A nanobody against Peptidase M15

The target, Peptidase M15 or possibly one domain of it: MDNDFLQRLDKARELAGVPFVINSGFRCAKHNKKIGGVPNSAHLRGLAADIAVPDNETRYKILYGLIKAGFRRIGIAKNFIHTDIDIVTKPYPRMWLYY

The starting design, a 126-residue nanobody: EVQLLESGGGLVQAGDSLRLSCAASGRTSSIAVMGWFRQAPGKEREFVAAILSFGDTTYYADSVKGRFTISRDNAKNTVYLQMNSLKPEDTAIYYCAATSIWFISLVGSPGGYSYWGQGTQVTVSS

The two are predicted to dock like this:
């Protein structure tokens, strides 16, 4: 995992006031391909994390913490929130839904 | 700024049961996971079990599945490891571990945990 990303993620956790469980962080190219990930995934470069969301109260707090820590790319799913700092290759600011 | 204190270790015979406790203090509301590792003499620390601070999700090493049970009491900020059917191979120092940001991919890695207790000795004689 990228050290600058981890430092910002730690700031987000502190601001959110809840613990973070990371379901998907760094993936090597071999593992990413095995599970159907895209070739340029931010997870391959240690620039992304998928944070578990156990309920709606925690979803709000995680989202708050991520925004206040300066994350500009956020994906919202039913049971996790994705964030990354892949601002070289991906558009920002951006928030999207996983259906 | 989380402190962990293990207790309940001791000397037992093969086939016996033992229950370990790990009490957390400090910023306990920030804990994502608590778990147990063990270290036999001359070996690396190895994963035993972990439990998330929310929900009922638990993880076990294959070597202890069906024999060991991890549980928590959130009111006491305490995690328990119930060890049944103990074998001489279970002899080790058992360490409690915790972290505030926890990667599932690092469940079995000591490097995935930020806070550690001082350990409690479990010795299983044949």
């Amino acid at each position: 995992m990228d050290n600058d990303f981890l430092q910002r993620l730690d700031k987000a956790r502190e601001l959110a006031g809840v613990p973070f469980v990371i379901n998907s962080g760094f993936r090597c190219a071999k593992h990413n391909k095995k599970i159907g990930g895209v070739p340029n995934s931010a997870h391959l470069r240690g620039l992304a994390a998928d944070i578990a969301v156990p309920d709606n109260e925690t979803r709000y707090k995680i989202l708050y913490g991520l925004i206040k820590a300066g994350f500009r790319r956020i994906g919202i799913a039913k049971n996790f929130i994705h964030t990354d700092i892949d601002i070289v290759t991906k558009p920002y600011p951006r928030m999207w839904l996983y259906y | 700024e989380v402190q962990l204190l293990e207790s309940g270790g001791g000397l037992v015979q093969a086939g016996d049961s033992l229950r370990l406790s790990c009490a957390a203090s400090g910023r306990t509301s920030s804990i994502a996971v608590m778990g147990w590792f063990r270290q036999a003499p001359g070996k690396e620390r190895e994963f035993v079990a972990a439990i998330l601070s929310f929900g009922d999700t638990t993880y076990y090493a294959d070597s202890v599945k069906g024999r060991f049970t991890i549980s928590r009491d959130n009111a006491k900020n305490t995690v328990y490891l119930q060890m049944n059917s103990l074998k001489p191979e279970d002899t080790a120092i058992y360490y409690c571990a915790a972290t505030s940001i926890w990667f599932i991919s690092l469940v079995g890695s000591p490097g995935g945990y930020s806070y550690w207790g001082q350990g409690t000795q479990v010795t299983v004689s044949s």

The site centres on a target strand running from F20 to N23. Around it lie the helix carrying L6, L9, D10 and R13, and the loop residues M1, G17, P19, G25 and P54. The nanobody's CDR3 runs alongside the strand and forms backbone hydrogen bonds with it, while CDR1 sits near the target's P19 and CDR2 reaches its V21 and P54. Numbering is sequential along each chain and follows no antibody scheme.

All structures and binding outcomes here are computational predictions, and none has been measured. Each design is made from, and compared with, the best one so far, called the baseline.

The first design changes I to E at position 101, in CDR3, and underperforms the baseline in silico by a wide margin. The original I101 rests against the target's L9, D10, R13, F20 and I22, whereas the edited nanobody has no reliable modelled pose. A likely reason is that glutamate brings a charge into a largely hydrophobic patch, close to the acidic D10.

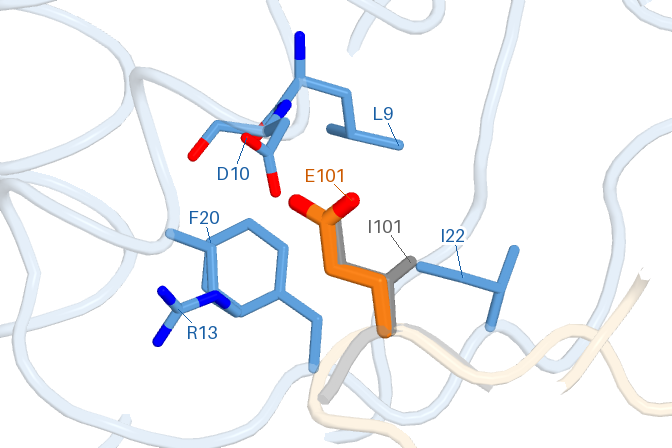
I to E at position 101 beside the target's L9, D10, R13, F20 and I22, with the old side chain gray, the new one orange and target residues blue. Here and below, any dashes link polar atoms that lie close in one sampled model; the text goes by what most predictions agree on, which may be fewer bonds.

With A to L at position 32, in CDR1, the design underperforms badly in silico. The alanine's methyl group lies against the target's P19, and with leucine the complex cannot be placed with confidence. The space may be too tight for a larger side chain.

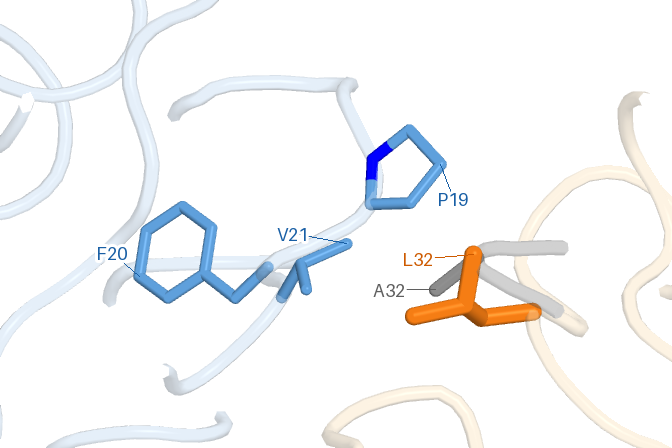
A to L at position 32, with the target's P19, F20 and V21.

Changing S to V at position 100, in CDR3, leaves the design level with the baseline in silico. Both residues contact the target's R13 and hydrogen bond to F20. That bond joins backbone to backbone, so the serine hydroxyl appears dispensable.

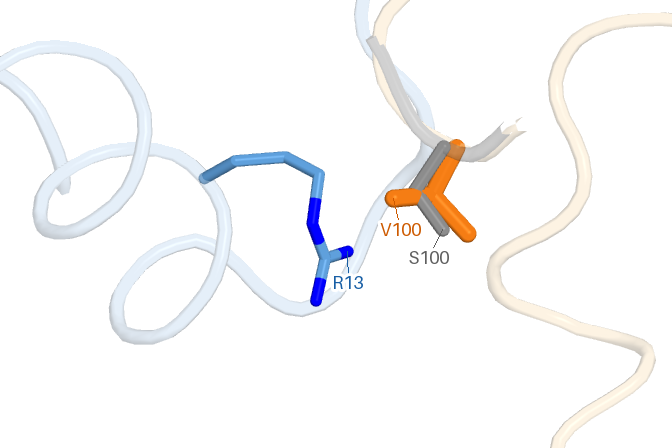
S to V at position 100, with the target's R13.

The design with A to I at position 32 greatly underperforms in silico. As with leucine, the alanine's contact with the target's P19 gives way to an uncertain pose. Two differently branched side chains with the same result point toward size as the problem.

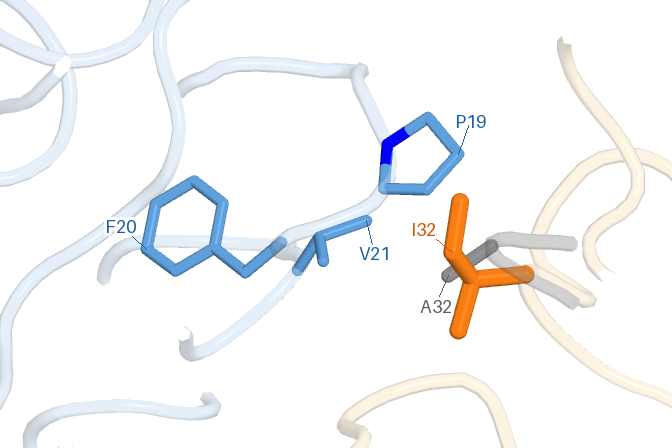
A to I at position 32, with the target's P19, F20 and V21.

I to F at position 31, in CDR1, makes little difference in silico. Isoleucine only grazes the target's P19, and the aromatic ring does no more, so its added surface seems to go unused.

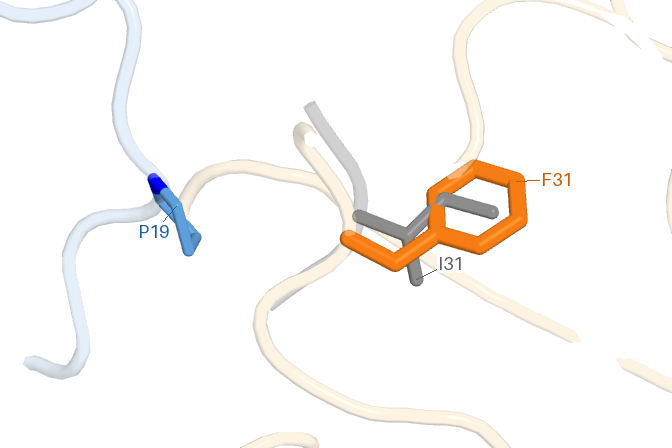
I to F at position 31, with the target's P19.

After R to M at position 27, in CDR1, the design performs much like the baseline in silico. The arginine sits near the target's R13, a pairing of positive charges, while methionine has no lasting target contact. Any repulsion was probably weak, as it often is between exposed, flexible side chains.

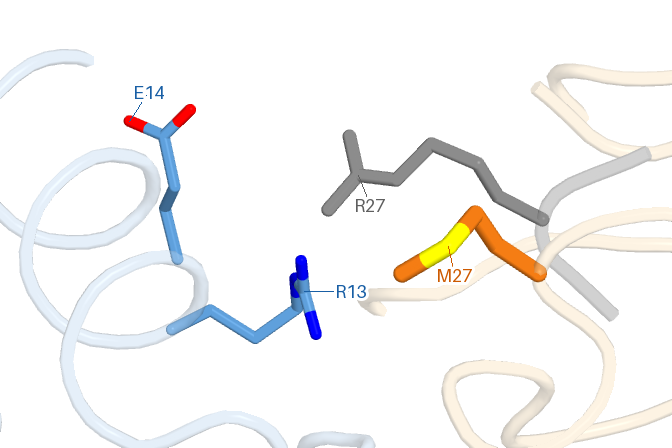
R to M at position 27, with the target's R13 and E14.

S to N at position 30, also in CDR1, roughly matches the baseline in silico. Serine brushes the target's R13 and P19, and asparagine extends that reach to G17 and V18. All these contacts are faint, which may be why they add nothing.

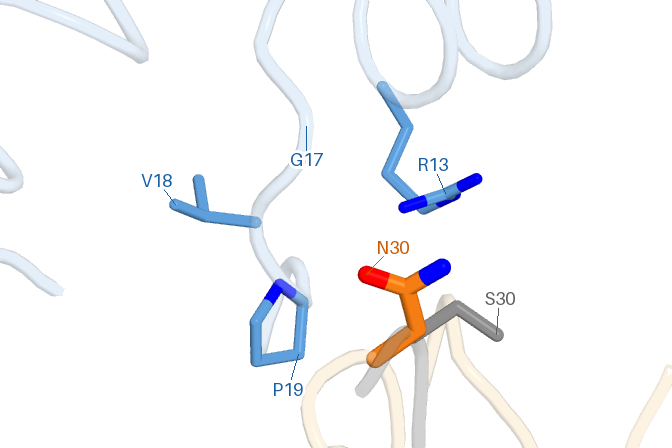
S to N at position 30, with the target's R13, G17, V18 and P19.

Replacing I with M at position 104, in CDR3, brings no clear change in silico. Methionine keeps the backbone hydrogen bond to the target's I22 and the packing against N23, but loses isoleucine's contact with V21. That contact appears to matter little. The starting design remains the baseline.

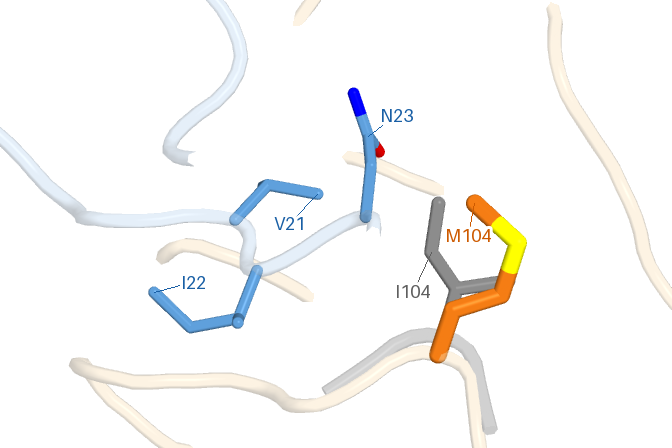
I to M at position 104, with the target's V21, I22 and N23.

The design with I to V at position 104 outperforms the baseline in silico. Valine likewise keeps the bond to the target's I22 and the contact with N23 while giving up V21, so the contacts do not explain the gain. A short side chain branched at the beta carbon may favor strand geometry while fitting more easily than isoleucine. V104 is carried forward in the new baseline.

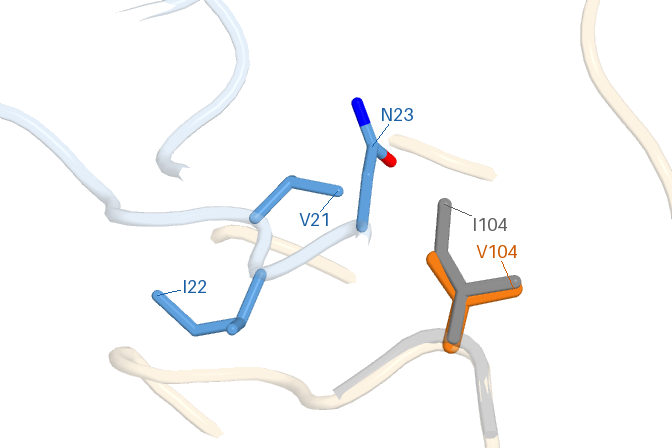
I to V at position 104, with the target's V21, I22 and N23.

F to L at position 103, in CDR3, underperforms in silico. Phenylalanine spans the target's M1, L6 and I22, but leucine reaches only M1 and I22. The smaller side chain probably covers this hydrophobic patch less fully.

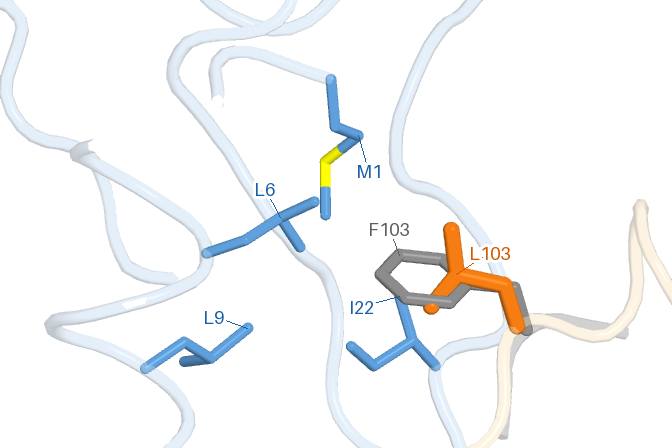
F to L at position 103, with the target's M1, L6, L9 and I22.

With I to L at position 31, the design stays about even with the baseline in silico. Either residue just skims the target's P19. The neighboring binder residue A32 loses its packing against P19 at no evident cost, suggesting that this contact contributes little in itself.

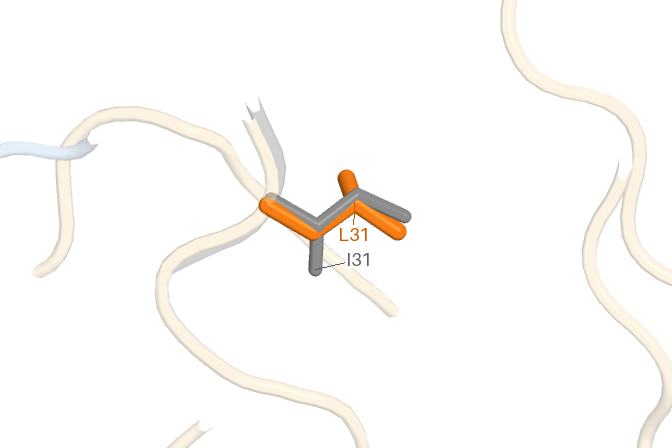
I to L at position 31, with no target residue near enough to draw.

M to T at position 34, in CDR1, neither outperforms nor underperforms in silico. No steady target contact is seen before or after. This position usually faces the nanobody's own core, so the result says little about the target.

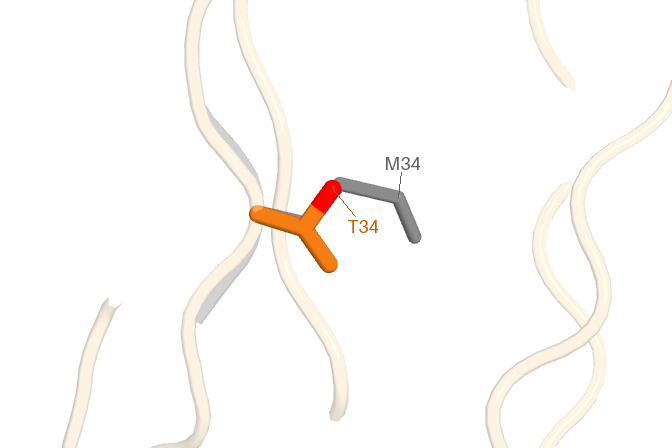
M to T at position 34, with no target residue near enough to draw.

Changing W to I at position 102, in CDR3, gives a design that outperforms in silico. Like tryptophan, isoleucine packs against the target's V21 and makes backbone hydrogen bonds with F20 and I22. Next door, the binder's F103 gains a contact with the target's G25. A compact, strand-favoring side chain may let the loop settle better while still covering V21. I102 joins V104 in the baseline.

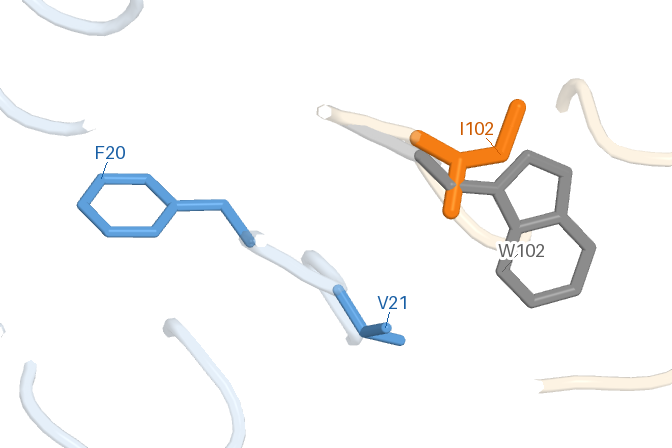
W to I at position 102, with the target's F20 and V21.

The next design combines S to D at position 30, A to V at position 32 and, in CDR2, L to Y at position 52. It underperforms heavily in silico. In the baseline, S30 lightly touches the target's P19, A32 skims P19, F20 and V21, and L52 packs against V21. The edited design has no dependable pose. Crowding at position 32 would fit the earlier results, but the new charge or the bulky tyrosine could also be responsible.

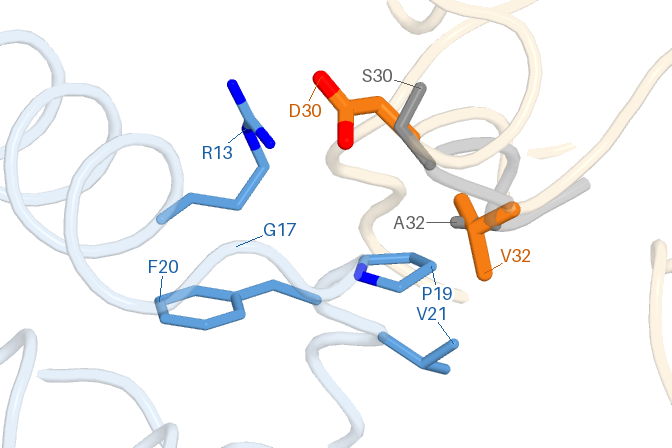
A to V at position 32 and S to D at position 30, with the target's R13, G17, P19, F20 and V21.

F to L at position 103, now on the baseline carrying I102, again underperforms in silico. This time leucine holds the target's M1, L6 and I22 but misses G25, and a new contact between the binder's I101 and the target's D10 does not compensate. The lost contact differs between the two leucine designs, so the ring's overall reach seems to matter more than any single partner.

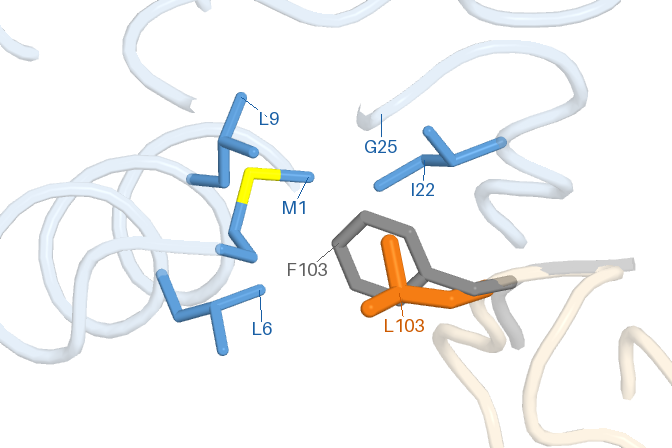
F to L at position 103, with the target's M1, L6, L9, I22 and G25.

With I to R at position 102, the design underperforms by a large margin in silico. The backbone bonds to the target's F20 and I22 survive, and the binder's V104 gains packing against I22, but position 102 no longer packs against V21. Tryptophan and isoleucine both offer V21 a nonpolar surface, which a flexible, charged arginine apparently cannot replace.

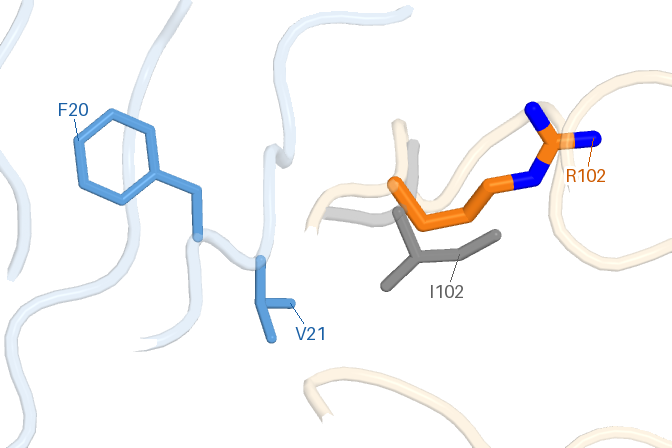
I to R at position 102, with the target's F20 and V21.

Made together, S to T at position 30, F to I at position 54 in CDR2 and I to M at position 101 outperform the baseline in silico. T30 adds a faint touch on the target's G17 to the one on P19. I54 keeps the target's V21 and P54 but gives up A52, and the binder's L52 no longer packs against V21. M101 retains the target's L9, F20 and I22 and trades R13 for D10. Flexible methionine may fit between helix and strand more comfortably, though no edit can be credited on its own. All three are carried forward.

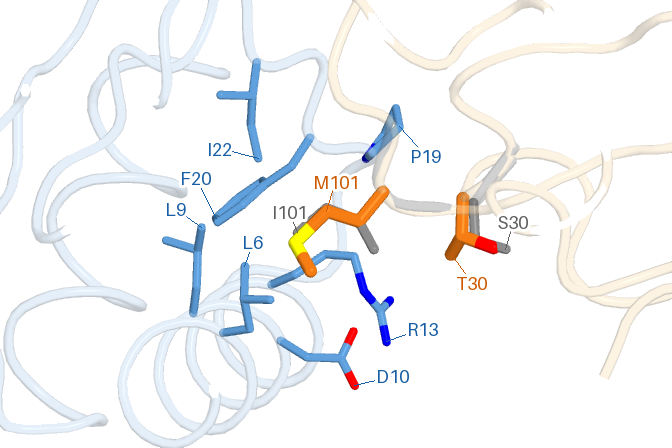
I to M at position 101 and S to T at position 30, with the target's L6, L9, D10, R13, P19, F20 and I22.

This design, with T30, I54, M101, I102 and V104, is the best overall. It far outperforms the starting nanobody in silico, although confidence in its predicted interface is only moderate.

Its sequence is: EVQLLESGGGLVQAGDSLRLSCAASGRTSTIAVMGWFRQAPGKEREFVAAILSIGDTTYYADSVKGRFTISRDNAKNTVYLQMNSLKPEDTAIYYCAATSMIFVSLVGSPGGYSYWGQGTQVTVSS

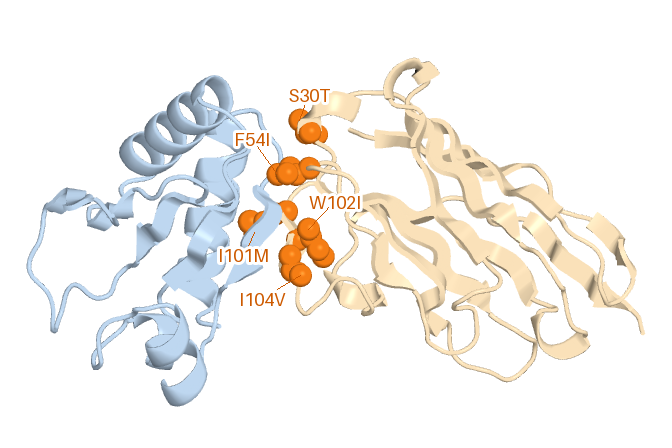
The whole final complex, with the target pale blue, the binder pale orange and the side chains that differ from the start as orange spheres.

The predictions favor a binder whose CDR3 pairs with the target's strand, through backbone hydrogen bonds from positions 100, 102 and 104 to F20 and I22, and covers the nearby surface with well-sized nonpolar side chains. Position 101 suits methionine or isoleucine against the target's L9, F20 and I22. Position 102 does better with isoleucine than tryptophan over V21, position 103 needs the reach of phenylalanine across M1, L6, I22 and G25, and position 104 does best with valine beside N23. Position 100 accepts serine or valine.

Outside CDR3, the predictions favor keeping alanine at position 32 next to the target's P19. The nonpolar residue at position 54 covers the target's V21 and P54, though its edit was never tested alone. Single edits at binder positions 27, 30, 31 and 34 offer no predicted gain. The edits to avoid are glutamate at 101, arginine at 102, a smaller side chain such as leucine at 103 and added bulk at 32.